# Substitutions in a minibinder against HicA

The starting design is a 90-residue helical minibinder modelled against HicA, the toxin of a toxin-antitoxin system from Pseudomonadota.

Target: MKVRHKSTLHAVFRRPTHGGIVFAEIESLIVALGGEVREGAGSRVAFELNGSRRYLHRPHPGKDAKKYQVEEVREWFIELGVTP

Starting design: MRQRRRARIRYLIERYLEAARQFVRQYPGNEDRQDQYHRIENAYYLLFDFVERGDLREVLRRLRRLLRRIRYRYFRRLIRRLIRRIRRIA

Structure prediction before any mutation:
Amino acid sequence: MKVRHKSTLHAVFRRPTHGGIVFAEIESLIVALGGEVREGAGSRVAFELNGSRRYLHRPHPGKDAKKYQVEEVREWFIELGVTP
Amino acid sequence: MRQRRRARIRYLIERYLEAARQFVRQYPGNEDRQDQYHRIENAYYLLFDFVERGDLREVLRRLRRLLRRIRYRYFRRLIRRLIRRIRRIA
């Protein structure tokens, strides 16, 4: 896993929850972990990883994931056993 | 029948999601309310996966988890009603 993706993974697990993570970096991290990102209706994206699925909306306006989205990804990673 | 029960639960989830969507449309400039709607929408799309598997226990667990995170009274009421309706079918 590349340094960039390791950095994103550490940022997802940072407490207090990080407000500056670019949503596209989370998408890239999921792909780097062997997952898939699929486009849905409007701004909705489906994340698939290790046989598990989650849905989020790409932020608008701006590019940063909202704090609640980072928390949802963190909780999902914990359920999957993905750790920094 | 299992298939008809699953279809009925899917229909309820869709109806309650549409109700939540209509509520947020009445307040288009409220970013926090839109964020809470998106949390509901994301959770409900995940529920369809568990309904297809017949895992109603997981459906209810996830709805209760969602209810703890949602702050707006109307949204909380919709989630509570959905839980009650699913329990009566299950």

Binder helix 2 lies across the target's strands, meeting R44, R53, R54, Y55 and H57, and also reaches target K66, Y68 and E72. Arginines on binder helix 3 pair with E75 and E79 on a target helix. Every structure and outcome here is a prediction, with no binding measurements behind it.

## Step 1: D35→R and D49→E

On helix 2, D35 touches target Y68 and pairs with K66, while D49 pairs with target R53. The variant ranks lower and is discarded. It has no reliable placement, though arginine plausibly repels target K66.

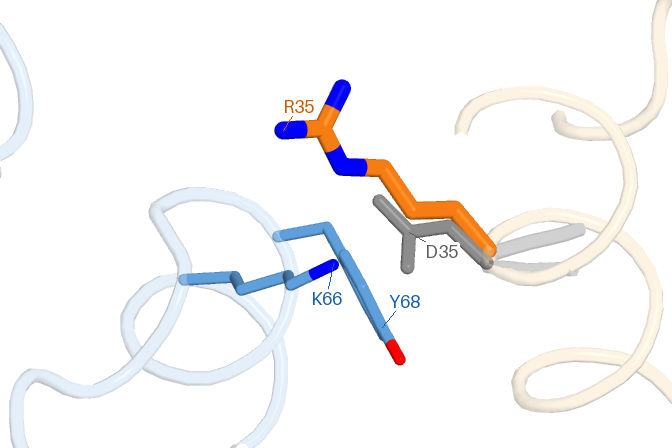
D35→R overlaid on the earlier pose, with the old side chain gray, the new one orange, and target K66 and Y68 blue. Here and below, any dashes link polar atoms that lie close in one sampled model; some don't hold up in repeat predictions, and the text doesn't count them.

## Step 2: R39→E and E41→S

Binder R39 rests against target Y68 and pairs with E72; binder E41 pairs with target R44 and hydrogen-bonds to H57. Computed binding goes down, so neither substitution stays. The new pose is uncertain, but both remove a complementary charge.

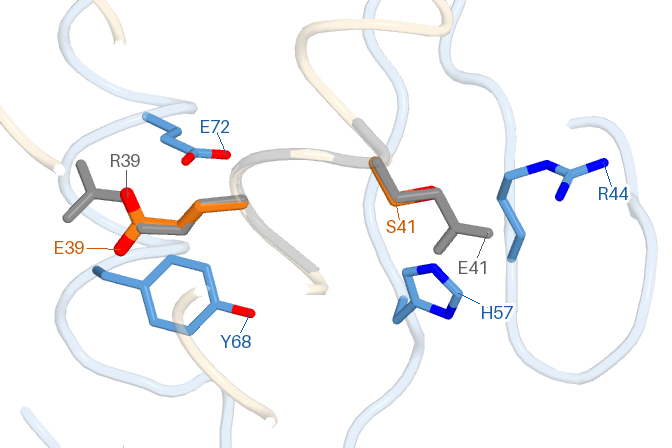
R39→E and E41→S overlaid on the earlier pose, with target R44, H57, Y68 and E72.

## Step 3: E41→D and Y45→M

Binder E41 engages target R44 and H57, and Y45, a turn along, lies against target R44 and Y55. This pair ranks far higher and becomes the working design. Both new residues keep those partners. A shorter acid and a flexible methionine may fit the strands better, but their contributions cannot be separated.

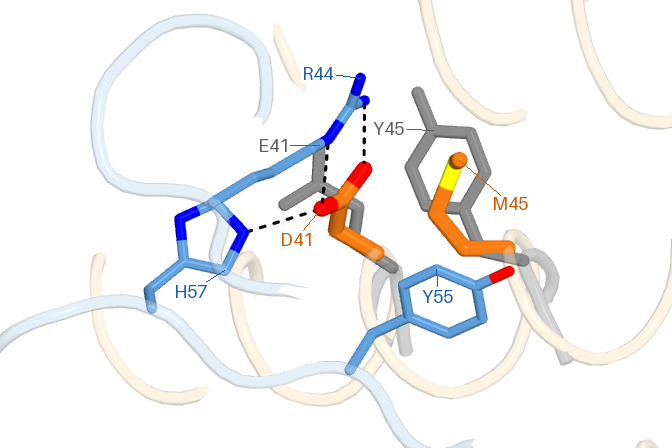
E41→D and Y45→M with target R44, Y55 and H57.

## Step 4: H38→N and R39→H

Binder H38 hydrogen-bonds to target H57, and R39 meets target Y68 and E72. Computed binding goes down sharply, and the pair is dropped. N38 touches H57 without that bond, H39 trades the salt bridge for a hydrogen bond, and binder N42 loses its bond to the target Y55 backbone. Any of these might contribute.

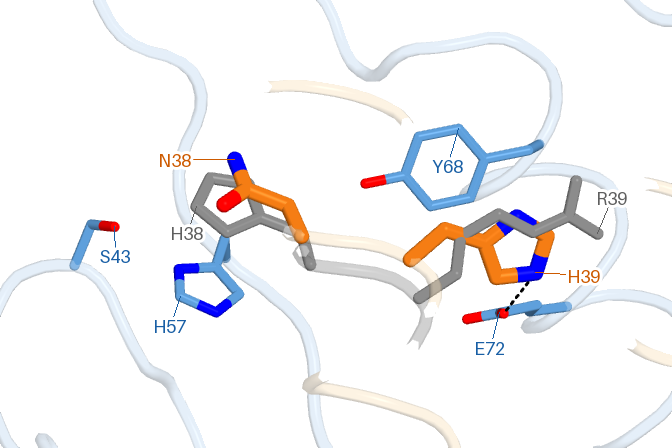
H38→N and R39→H with target H57, Y68 and E72.

## Step 5: Y72→K and A90→V

Both binder residues sit in loops without steady target contact. The ranking is essentially unchanged, and the working design stands. Neither replacement engages the target, which probably explains why.

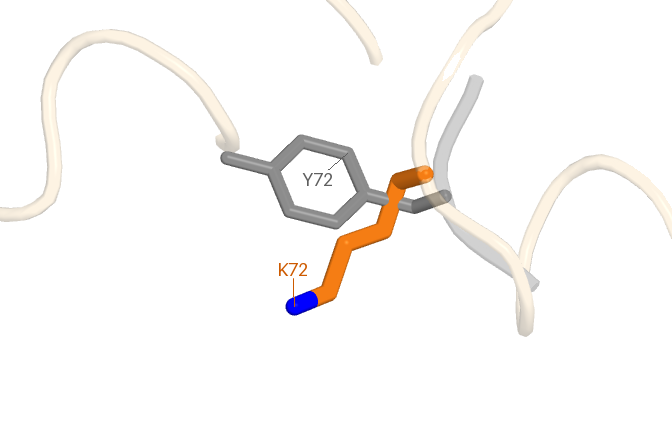
Y72→K, with no target residue near enough to draw.

## Step 6: H38→N and D55→R

Binder H38 bonds to target H57, whereas binder D55 occupies a loop off the interface. The variant ranks about level and is not kept. N38 again loses the bond, but binder N42 and D49 gain hydrogen bonds to target H57 and Y55, perhaps compensating. Suspicion for step 4 shifts toward R39→H.

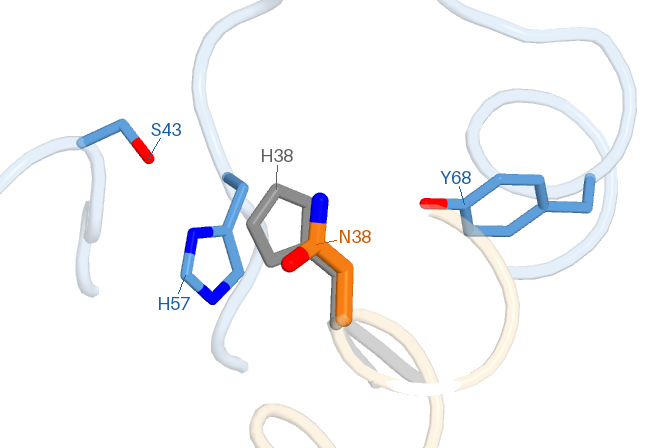
H38→N with target S43, H57 and Y68.

## Step 7: R39→H and L67→A

Binder R39 contacts target Y68 and E72; L67, on helix 3, has no steady target partner. The result ranks far lower and is set aside. H39 keeps only Y68, although binder R65 picks up target E72 and E75. Losing R39 seems costly in this background, though alanine could also loosen the binder's fold.

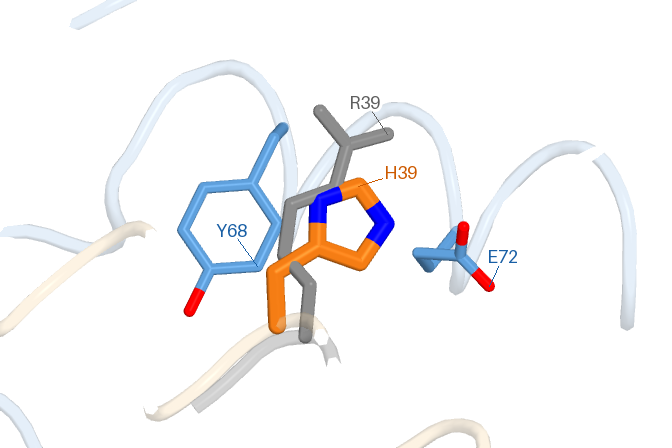
R39→H with target Y68 and E72.

## Step 8: H38→S and R62→Q

Binder H38 bonds to target H57, while R62 sits near the like charge of target R54. Computed binding goes down, leaving the working design in place. Both replacements only graze the target, and binder N42 loses its backbone bond. These losses may outweigh any relief of repulsion.

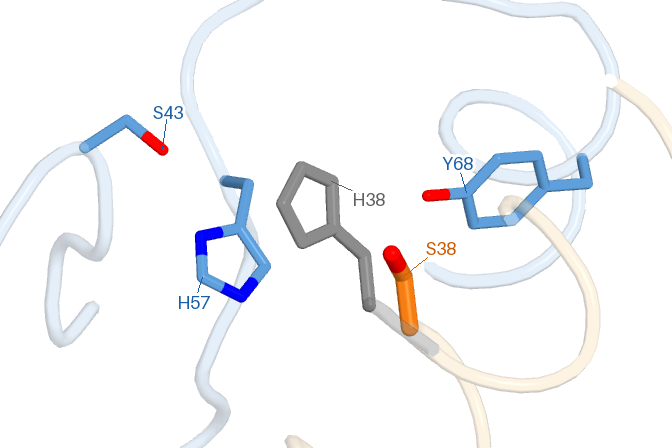
H38→S with target S43, H57 and Y68.

## Step 9: N42→S and L56→F

Binder N42 bonds to the target Y55 backbone and touches target Y55 and L56. The binder's own L56, on helix 3, makes no steady contact. Computed binding goes up, and both substitutions are carried forward. S42 keeps the bond but releases target L56, while binder F56 stays off the interface. Serine may suit this close approach, or phenylalanine may help the fold.

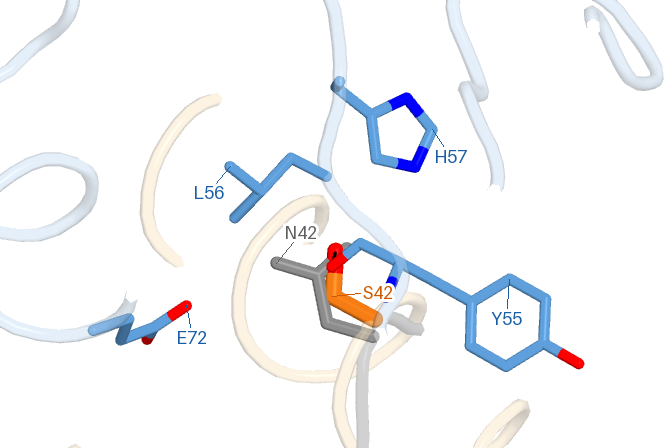
N42→S with target Y55, L56, H57 and E72.

## Step 10: H38→N, R39→H, R65→K and Y74→G

Binder H38 touches target H57, and R39 meets target Y68 and E72. Binder R65 and Y74, the latter on helix 4, currently lack steady partners. The combination ranks higher and becomes the working design.

N38 and H39 lie against target H57 and Y68, K65 forms salt bridges with target E72 and E75, and D49 gains a hydrogen bond to target Y55. Lysine may take over the pairing that R39 supplied, making histidine tolerable. Yet R65 reached the same acids in step 7 without rescuing that variant, so the contacts are an incomplete explanation.

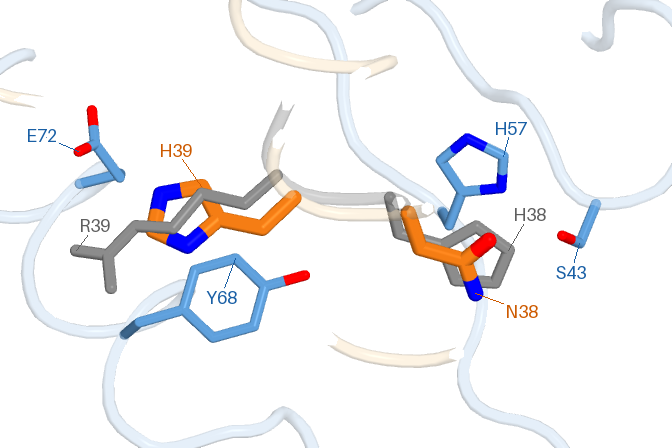
H38→N and R39→H with target S43, H57, Y68 and E72.

## Step 11: S42→K and K65→R

Binder S42 bonds to the target Y55 backbone, and K65 pairs with target E72 and E75. Computed binding goes down steeply, and the variant is discarded. No dependable pose emerges. Since earlier working designs carried R65, crowding by lysine at 42 is the likelier cause.

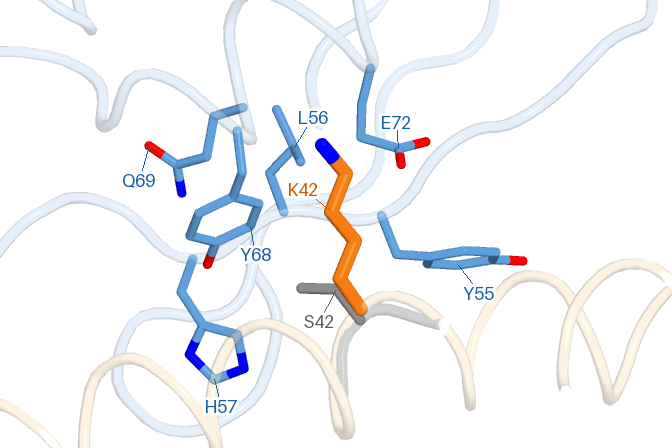
S42→K overlaid on the earlier pose, with target Y55, L56, H57 and Y68.

## Step 12: D41→Y and M45→Q

Binder D41 pairs with target R44 and bonds to H57; M45 leans on target Y55. The pair ranks far lower and is dropped. Y41 still touches both partners and hydrogen-bonds to R44, while Q45 retains Y55. The lost salt bridge and H57 bond probably matter most.

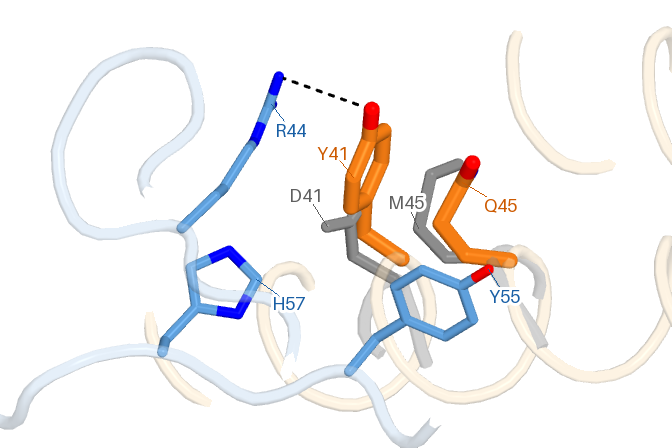
D41→Y and M45→Q with target R44, Y55 and H57.

## Step 13: D41→E and L46→N

Binder D41 engages target R44 and H57, and L46 covers target R54 and Y55. Computed binding hardly moves, so the working design stays. E41 preserves the salt bridge and hydrogen bond, suggesting either acid can serve. N46 gains a bond to the target Y55 backbone, perhaps offsetting polar contacts lost by binder S42 and D49.

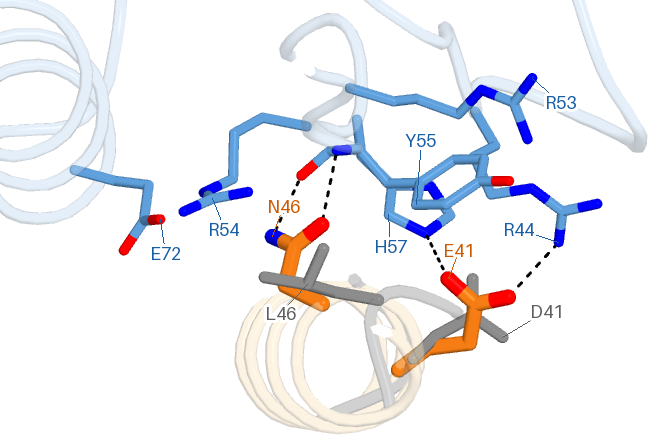
D41→E and L46→N with target R44, R54, Y55 and H57.

## Step 14: N38→H, M45→R, F50→L and L60→I

Binder N38 touches target H57 and M45 touches target Y55; binder F50 and L60 lack steady partners. This set ranks far lower and is not retained. Its placement is unresolved. Histidine at 38 was tolerated earlier, so repulsion between binder R45 and target R44 is a plausible cause, as is disturbed internal packing.

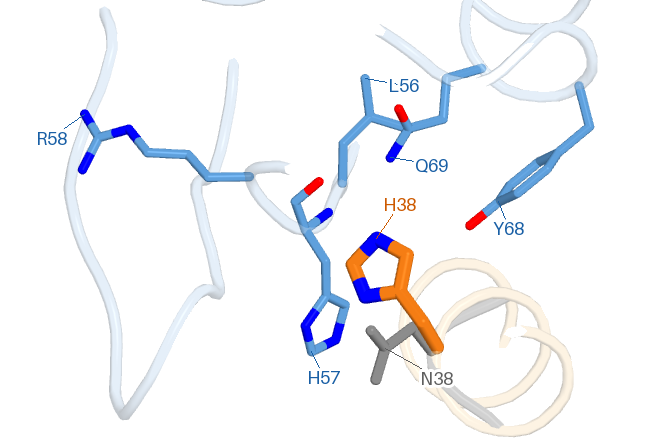
N38→H overlaid on the earlier pose, with target L56, H57, R58 and Y68.

## Step 15: N38→Q and S42→V

Binder N38 rests against target H57, and S42 bonds to the target Y55 backbone. Computed binding goes down, and neither substitution is kept. Q38 maintains its contact, while V42 touches target Y55, L56 and H57. Valine's side chain cannot hydrogen-bond, and the added contact apparently does not compensate.

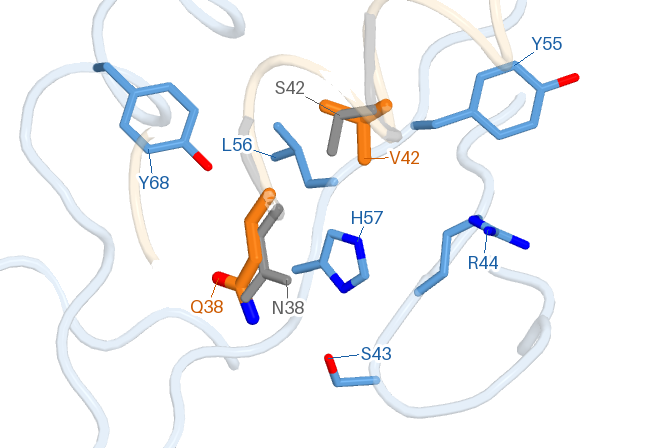
N38→Q and S42→V with target Y55, L56 and H57.

## Step 16: M45→Q and R69→H

Binder M45 touches target Y55; R69, on helix 3, lies against target Y68 and pairs with E71. The ranking is about the same, and the working design stands. Q45 contacts target R44 and Y55, while H69 has no steady partner. Unless opposing effects cancel, R69 is dispensable and glutamine is tolerated at 45, pointing to D41→Y for the decline in step 12.

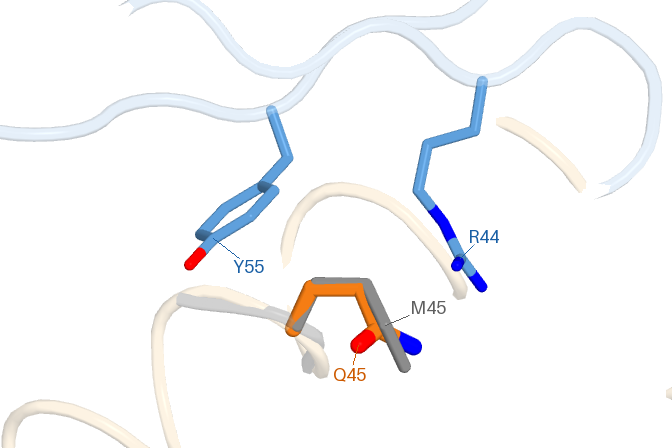
M45→Q with target R44 and Y55.

## The final design

The design from step 10 is the best overall and ranks far higher than the start. It carries H38→N, R39→H, E41→D, N42→S, Y45→M, L56→F, R65→K and Y74→G.

Final sequence: MRQRRRARIRYLIERYLEAARQFVRQYPGNEDRQDQYNHIDSAYMLLFDFVERGDFREVLRRLRKLLRRIRYRGFRRLIRRLIRRIRRIA

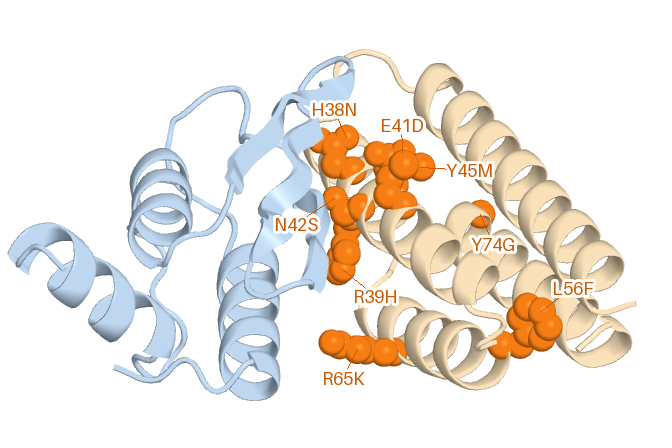
The final complex, with the target pale blue, the binder pale orange and side chains that differ from the start as orange spheres.

## What HicA wants from a binder

The predictions favor a helix laid across the target's strands, with acids at binder positions 35, 41 and 49 facing target K66, R44 and R53. They also favor a small hydrogen-bonding residue at binder 42 for the target Y55 backbone. Methionine or glutamine at binder 45, with leucine or asparagine at 46, covers that tyrosine, and histidine or asparagine at binder 38 suits target H57.

On the target's helix, the preferred designs cover Y68 with binder residue 39 and give E72 a positive partner, either arginine at 39 or lysine at 65. Although each was tested alongside other substitutions, the predictions argue against positive charge at binder 35 or 45, an acid at 39, an uncharged residue at 41, and lysine or valine at 42.